A tyrosine sits partway along the helical face studied here, with leucines and isoleucines nearby and charged side chains toward the edges. The target was the small subunit of exodeoxyribonuclease VII from Peptostreptococcaceae, and the binder was an 85-residue miniprotein.

Target sequence: MPKKTDDFEKNLSRLEEISSRLSNEDISLDEASKLYEEGIKLSNQCKKYIDEKELIITQVNKVD

Starting binder: MSELEEAIALFELNREFLKLIKEIYRRYEKAEEDDEESRRTLRRLKRLIENLEKIEESLKEMIEELYRRFSGGGRGGRRSKKRKR

A model of the two together, with the target as the first chain:
Amino acid sequence: MPKKTDDFEKNLSRLEEISSRLSNEDISLDEASKLYEEGIKLSNQCKKYIDEKELIITQVNKVD
Amino acid sequence: MSELEEAIALFELNREFLKLIKEIYRRYEKAEEDDEESRRTLRRLKRLIENLEKIEESLKEMIEELYRRFSGGGRGGRRSKKRKR
């Protein structure tokens, strides 16, 4: 099973690339739409990682 | 799809993307320890937010210009009024 931290880093790096391409004034509307959809998908994956960490933290605090 | 409709669609996508990145930033800040890797990640997320906010403003300006063109009677594009006050 791949490390979750590596997946988060890969997603963040791709999000940075997407943001850079979206900043290009010459980008086509079709390409921009595809990049936004990919960015949203990757962002939801990053959110899932954080949800998992928050769940762990909550369980630890509850065990006291 | 008209140019205006396409610009609005991109604006909505950009807002959704921006909303998600802001949520990630806020929650990551709460969930991570204060170490160099975590601080670097937060800086990267903040840079993403700033870039998407700039794009949002550009899309807003594009939509306003297109809307003015469609609503203000097509050939009124020679209005040279600047709104820098």

All structures and binding outcomes here were computed, and none was measured at the bench.

At the start, the binder's first helix ran past the target's Leu29, Tyr36, Ile40 and Ile50, while its second followed the target from Phe8 to Ser23. Each set of substitutions was made in the best binder so far, the working design, and compared with it.

## Design 1: positions 45 and 48

The binder bearing phenylalanine in place of Leu45 and lysine in place of Leu48 was predicted to underperform the starting design by far. The leucines had covered the target's Leu12, Leu15 and Glu16. No reliable complex emerged, so crowding by the ring and burial of the charge were only possible explanations.

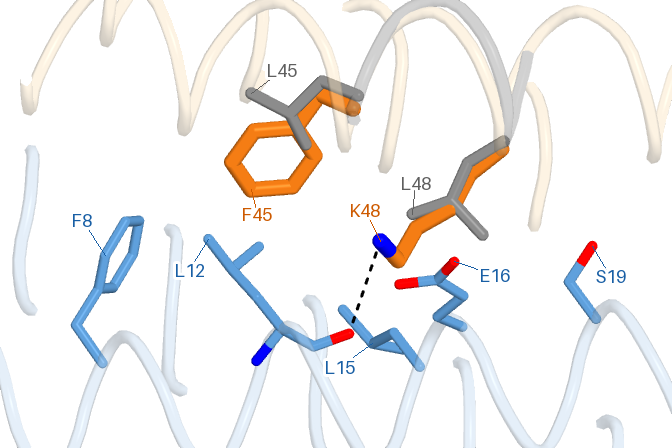
Phenylalanine for Leu45 and lysine for Leu48 near the target's Leu12, Leu15 and Glu16, with old side chains gray, new ones orange and target residues blue. Dashes in these pictures mark polar contacts in a single prediction; the text goes by what most predictions agree on, which may be fewer bonds.

## Design 2: positions 13, 17, 37 and 48

Isoleucine in place of Leu13, asparagine in place of Phe17, serine in place of Glu37 and lysine in place of Leu48 were together predicted to be very detrimental to binding. Again the binder could not be placed reliably. Phe17 had lain among the target's Leu15, Ile18, Leu22, Tyr36 and Gly39, unpromising surroundings for an amide, but Lys48 was also suspect.

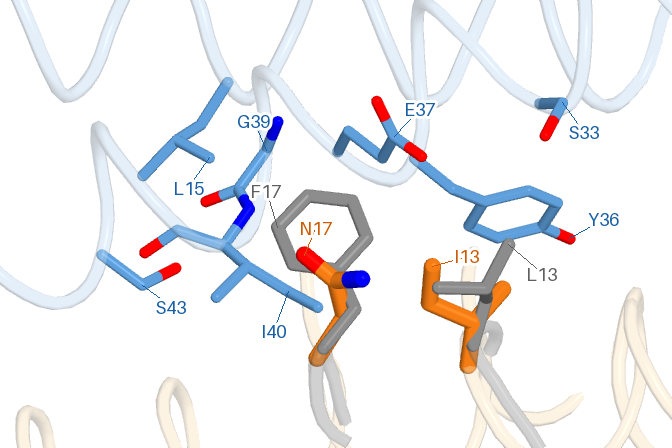
Asparagine for Phe17 and isoleucine for Leu13, near the target's Leu15, Tyr36 and Gly39.

## Design 3: positions 27, 31, 48 and 58

With aspartate in place of Arg27, valine in place of Ala31, isoleucine in place of Leu48 and arginine in place of Ser58, the binder's predicted hold was stronger. Arg58 formed a new salt bridge to the target's Glu25 and a hydrogen bond to its Ser23 backbone. Val31 reached the target's Glu54 and Ile57, and Ile48 kept the leucine's contacts. These gains apparently outweighed losing Arg27's salt bridges and putting an acid beside the target's Asp51. All four substitutions entered the working design.

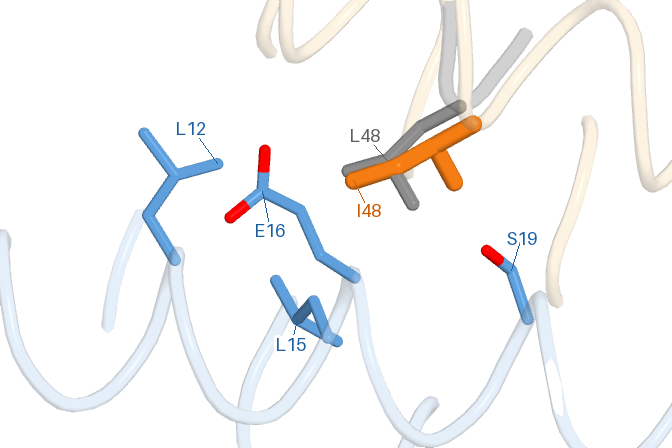
Isoleucine for Leu48, beside the target's Leu15 and Glu16.

## Design 4: positions 20 and 51

Carrying glycine in place of Leu20 and glutamine in place of Asn51, the binder was expected to bind about as well as the working design. Glycine gave up contact with the target's Ile40 and Lys47, though the binder's Phe17 now reached Ile40, perhaps compensating. Glutamine preserved the hydrogen bond to the target's Ser19. Neither was kept.

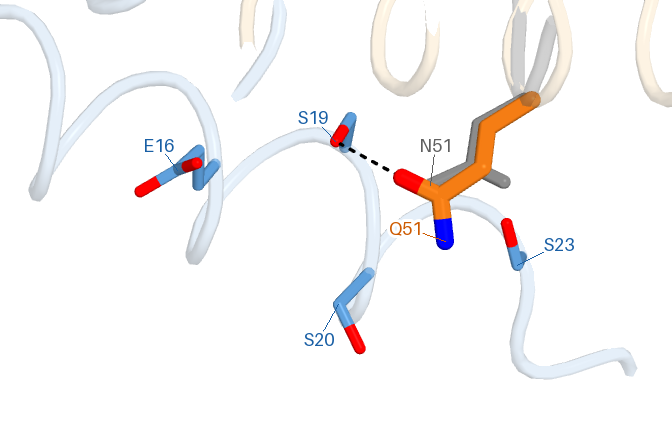
Glutamine for Asn51, beside the target's Ser19.

## Design 5: positions 6 and 17

Lysine in place of Glu6, with methionine in place of Phe17, left the modelled interaction about the same. Lysine met the target's Leu29 as glutamate had, so charge seemed unimportant there. Methionine lost the target's Leu15, Ile18 and Leu22 but retained Tyr36 and Gly39, suggesting that a ring was not essential.

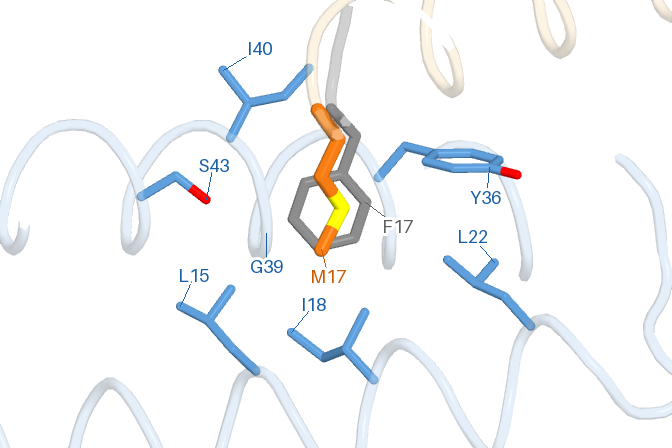
Methionine for Phe17, among the target's Leu15, Ile18, Leu22, Tyr36 and Gly39.

## Design 6: positions 24, 41, 48 and 58

With tryptophan in place of Ile24, methionine in place of Thr41, serine in place of Ile48 and asparagine in place of Arg58, predicted binding was severely impaired. Tryptophan left the target's Ser43 and Lys47 for Phe8, Leu12 and Leu15, while methionine also pressed against Phe8 and Leu12. Serine traded cover of the target's Leu15 for a hydrogen bond to Ser19, and asparagine lost the Glu25 salt bridge. Added bulk or either loss could have been responsible.

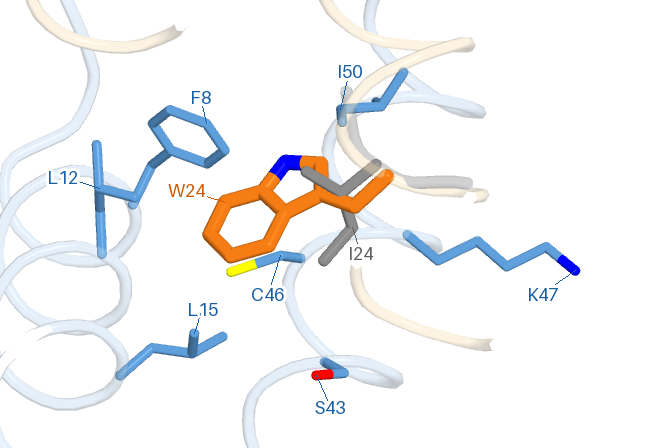
Tryptophan for Ile24, with the target's Phe8, Leu12, Leu15, Cys46 and Ile50.

## Design 7: positions 14 and 45

The binder bearing aspartate in place of Asn14 and valine in place of Leu45 was predicted to perform like the working design. Aspartate still hydrogen-bonded to the target's Tyr36, and valine still touched its Leu12. Each preserved the chemistry of the old contact, which probably explained the tolerance.

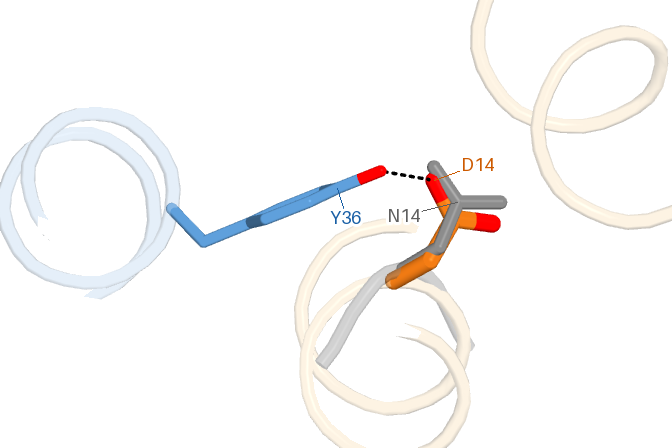
Aspartate for Asn14, beside the target's Tyr36.

## Design 8: positions 10 and 23

Histidine in place of Leu10 and glutamine in place of Glu23 were predicted to be neutral as a pair. Histidine stayed against the target's Leu29 and Tyr36 and added a hydrogen bond to Ser33. Glutamine remained beside the target's Lys47 without the salt bridge. These changes were either small or offsetting.

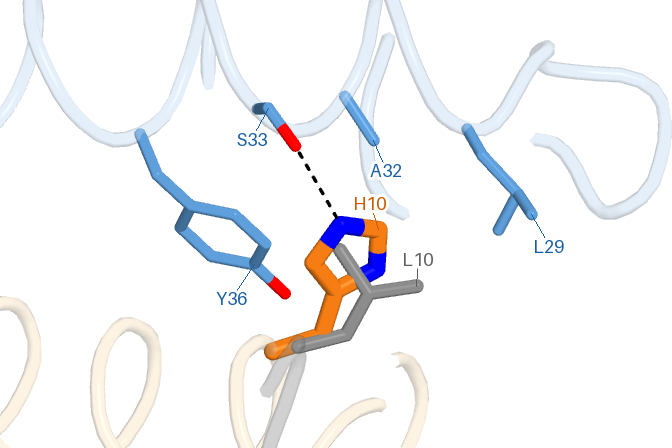
Histidine for Leu10, near the target's Leu29, Ser33 and Tyr36.

## Design 9: positions 16, 17, 21 and 51

With aspartate in place of Glu16, leucine in place of Phe17, methionine in place of Ile21 and lysine in place of Asn51, the computed hold was essentially unchanged. Leucine covered the target's Tyr36, Gly39 and Ile40, the last of which the shorter aspartate now only grazed. Methionine maintained contact with the target's Leu15, and lysine hydrogen-bonded to Ser20 instead of Ser19. Again a smaller hydrophobic residue seemed adequate at position 17.

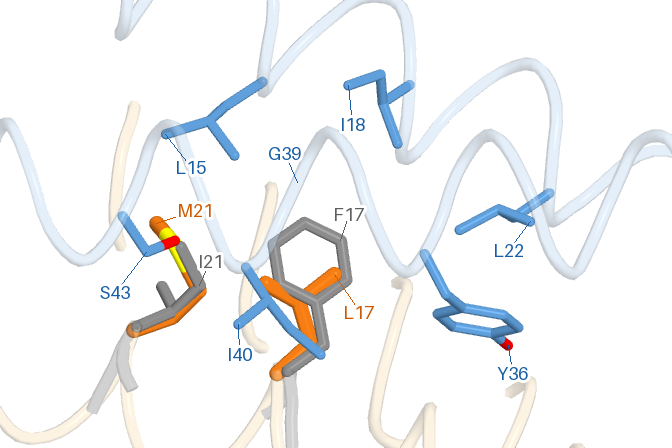
Leucine for Phe17 and methionine for Ile21, near the target's Leu15, Tyr36 and Ile40.

## Design 10: positions 30 and 32

Carrying arginine in place of Lys30 and phenylalanine in place of Glu32, the binder was predicted to bind more strongly. Arginine preserved the salt bridge to the target's Glu54. Phenylalanine, in the loop, exchanged a salt bridge with the target's Lys53 for packing against that side chain and Ile50. Covering this nonpolar surface plausibly helped, although the two substitutions were never separated. Both joined the working design.

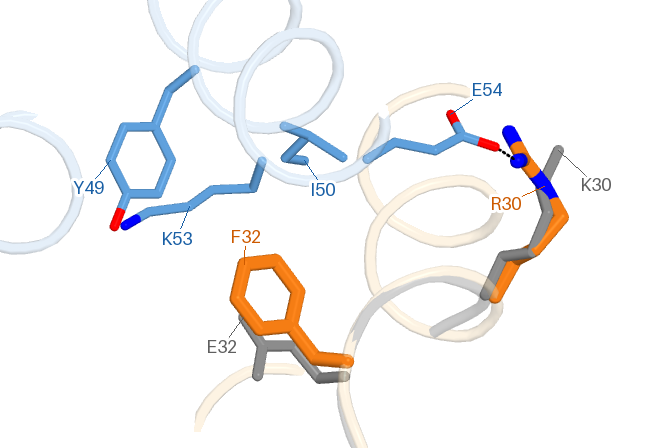
Phenylalanine for Glu32 and arginine for Lys30, by the target's Ile50, Lys53 and Glu54.

## Design 11: positions 6, 31, 55 and 58

Histidine in place of each of Glu6, Val31 and Arg58, with tryptophan in place of Ile55, greatly weakened the modelled interaction. His6, His31 and Trp55 made new hydrogen bonds to the target's Ser33, Glu54 and Tyr36, respectively. However, His31 lost the target's Ile50 and Lys53, and His58 held no lasting contact. The new bonds apparently could not replace that packing and the arginine's interactions.

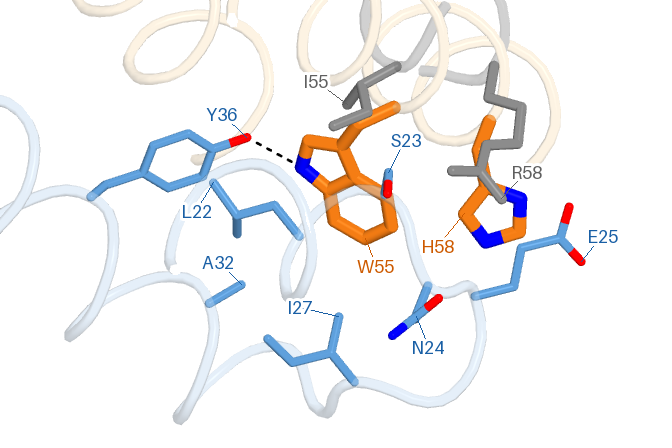
Tryptophan for Ile55 and histidine for Arg58, near the target's Leu22, Ser23, Glu25 and Tyr36.

## Design 12: positions 17 and 45

With tyrosine in place of Phe17 and lysine in place of Leu45, predicted binding was badly impaired. Tyrosine kept the ring's contacts and added a hydrogen bond to the target's Leu15 backbone. Lysine abandoned the target's Leu12, and the binder's neighboring Thr41 lost Phe8. A charge facing that hydrophobic patch seemed the likelier cause.

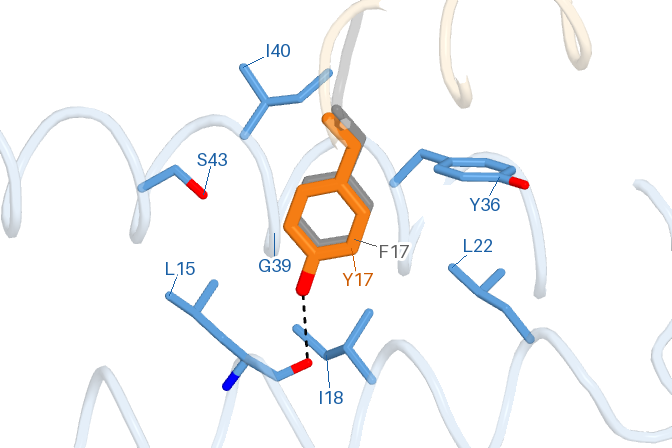
Tyrosine for Phe17, among the target's Leu15, Ile18, Leu22 and Tyr36.

## Design 13: positions 24, 27, 32 and 58

The binder bearing valine in place of Ile24, glutamate in place of Asp27, leucine in place of Phe32 and lysine in place of Arg58 was predicted to underperform the working design. Valine retained the target's Ser43, Cys46 and Lys47, and glutamate remained near its Asp51. Leucine, however, lost Ile50 and Lys53, while lysine kept the Glu25 salt bridge without the Ser23 backbone bond. Those losses offered the readiest explanation.

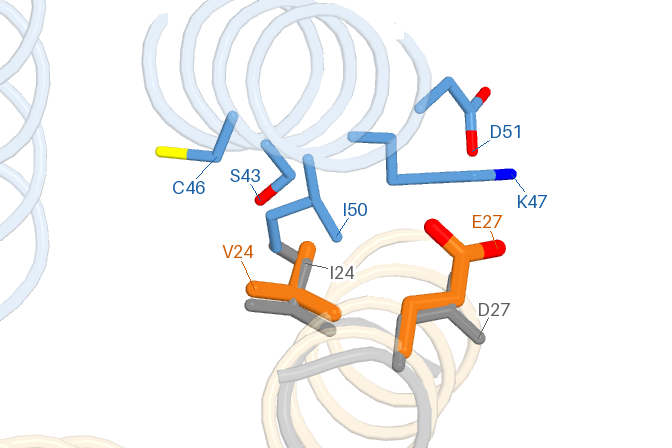
Valine for Ile24 and glutamate for Asp27, near the target's Cys46, Lys47, Ile50 and Asp51.

## Design 14: positions 14, 24, 30 and 51

Phenylalanine in place of Asn14, serine in place of Ile24, asparagine in place of Arg30 and tyrosine in place of Asn51 were together expected to be very detrimental. The rings touched the target but gave up hydrogen bonds to its Tyr36 and Ser19. Serine only brushed the surface isoleucine had covered, and the salt bridge to the target's Glu54 disappeared. No single loss could be blamed.

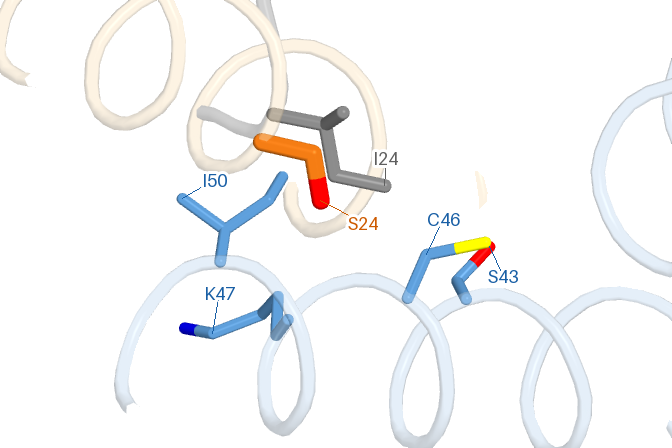
Serine for Ile24, facing the target's Ser43, Cys46, Lys47 and Ile50.

## Design 15: positions 13, 14, 24 and 58

With methionine in place of Leu13, arginine in place of Asn14, asparagine in place of Ile24 and lysine in place of Arg58, the predicted hold was weaker. Methionine spread onto the target's Ser33 and Glu37, but arginine lost the hydrogen bond to Tyr36. Asn24 bonded to the target's backbone at Ser43 and Lys47, perhaps a poor exchange for hydrophobic packing. Lysine again did half the arginine's job, this time reaching the target's Ser23 but missing Glu25.

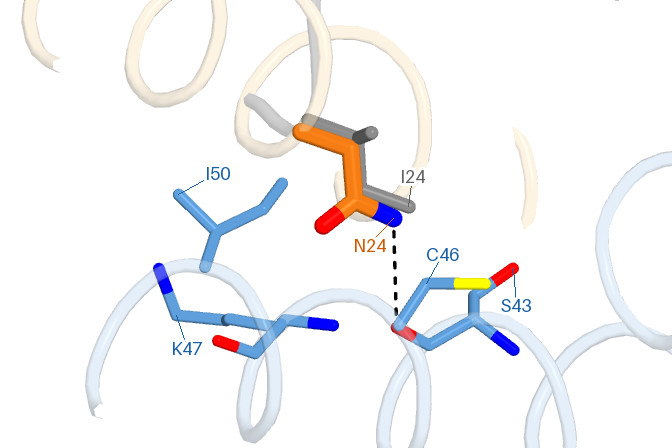
Asparagine for Ile24, beside the target's Ser43, Cys46 and Lys47.

## Design 16: positions 44, 45, 51 and 55

Carrying tryptophan in place of Arg44, lysine in place of Leu45, aspartate in place of Asn51 and valine in place of Ile55, the binder was predicted to bind far more weakly. Tryptophan forfeited salt bridges to the target's Glu9 and Glu16 and a hydrogen bond to Ser13, while lysine again left Leu12. Aspartate and valine preserved their predecessors' contacts, pointing to positions 44 and 45.

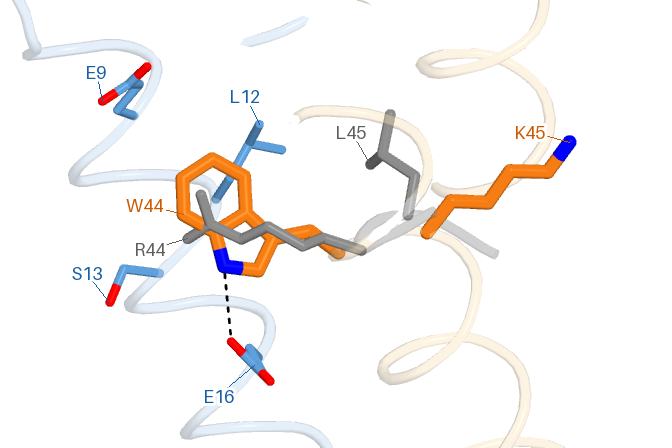
Tryptophan for Arg44 and lysine for Leu45, near the target's Glu9, Leu12, Ser13 and Glu16.

## Design 17: positions 6 and 55

Glutamine in place of Glu6, with threonine in place of Ile55, made little difference to the modelled interaction. Glutamine still met the target's Leu29. Threonine, branched like isoleucine, stayed against the target's Leu22 and hydrogen-bonded to the Ser23 backbone, which may have accommodated its hydroxyl.

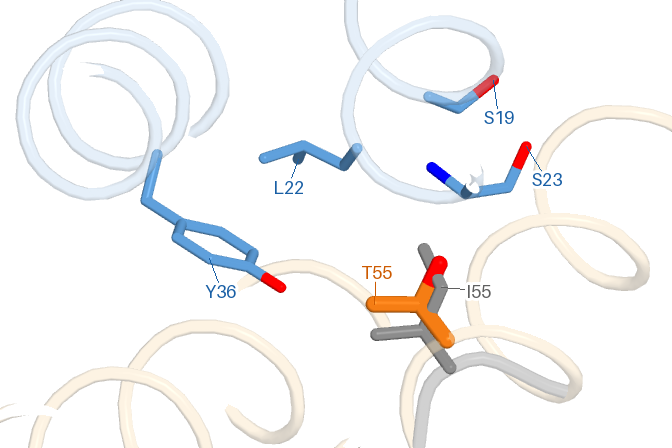
Threonine for Ile55, beside the target's Leu22 and Ser23.

## Design 18: positions 10 and 17

With serine in place of Leu10 and tyrosine in place of Phe17, predicted binding was about the same. Serine largely withdrew from the target's Leu29 and Tyr36, and tyrosine again bonded to its Leu15 backbone. Tolerance of tyrosine here strengthened the case against Lys45 in design 12.

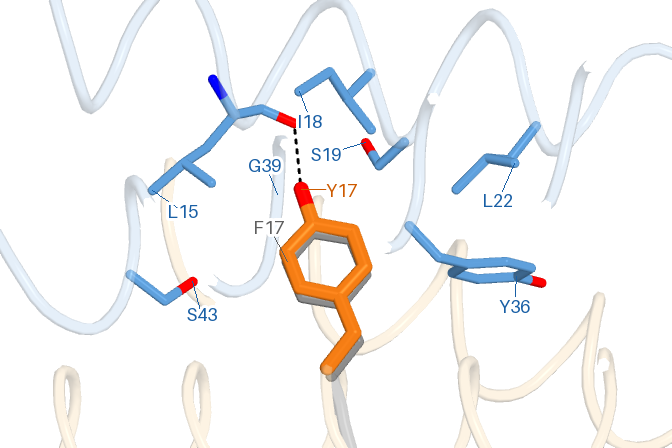
Tyrosine for Phe17, with the target's Leu15, Leu22, Tyr36 and Gly39.

## Design 19: positions 16 and 23

The binder bearing alanine in place of both Glu16 and Glu23 was predicted to match the working design. The alanines scarcely reached the target's Ile40 and Lys47. The binder's Asp27 took over the salt bridge to Lys47, possibly masking that loss.

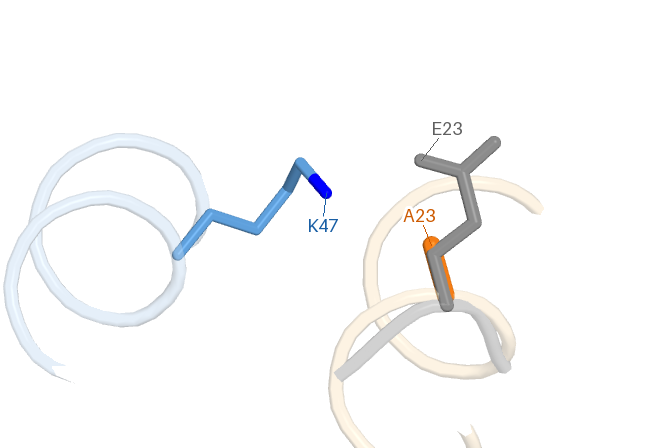
Alanine for Glu23, opposite the target's Lys47.

## What the predictions favor

The best binder overall was design 10, predicted to improve on the start and modelled with a confident interface. It carried Asp27, Arg30, Val31, Phe32, Ile48 and Arg58.

Final binder: MSELEEAIALFELNREFLKLIKEIYRDYERVFEDDEESRRTLRRLKRIIENLEKIEERLKEMIEELYRRFSGGGRGGRRSKKRKR

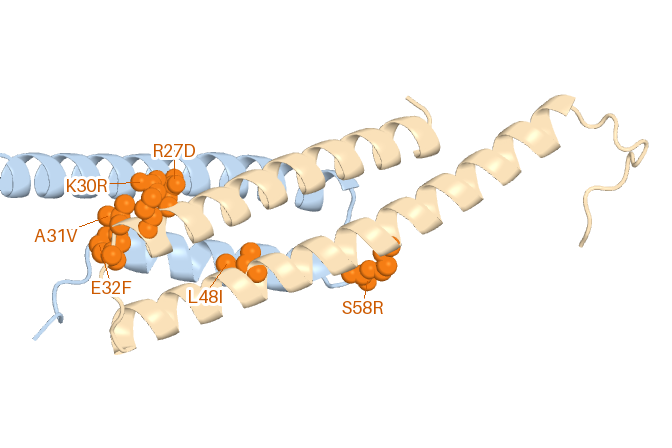
The final complex, with the target pale blue, the binder pale orange and side chains that differ from the start as orange spheres.

Because substitutions came in groups, preferences at single positions remain inferences. The predictions favored aliphatic side chains at binder positions 45 and 48, over the target's Leu12 and Leu15, and isoleucine at 24, against its Cys46. Position 17, beside the target's Tyr36, accepted phenylalanine, tyrosine, methionine or leucine. Val31 and Phe32 suited the surface around the target's Ile50 and Lys53.

Around this core, the predictions favored arginine at 58 for both the target's Glu25 and its Ser23 backbone, and basic residues at 44 and 30 facing its glutamates. Asparagine or aspartate at 14 preserved the hydrogen bond to Tyr36. Binder positions 6, 10, 16, 20 and 23 appeared forgiving.

The predictions argued against lysine at 45 or 48, small polar residues at 17, 24 or 48, tryptophan at 24 or 44, and replacing Arg58. Extra hydrogen bonds did not appear to make up for lost hydrophobic cover at the core.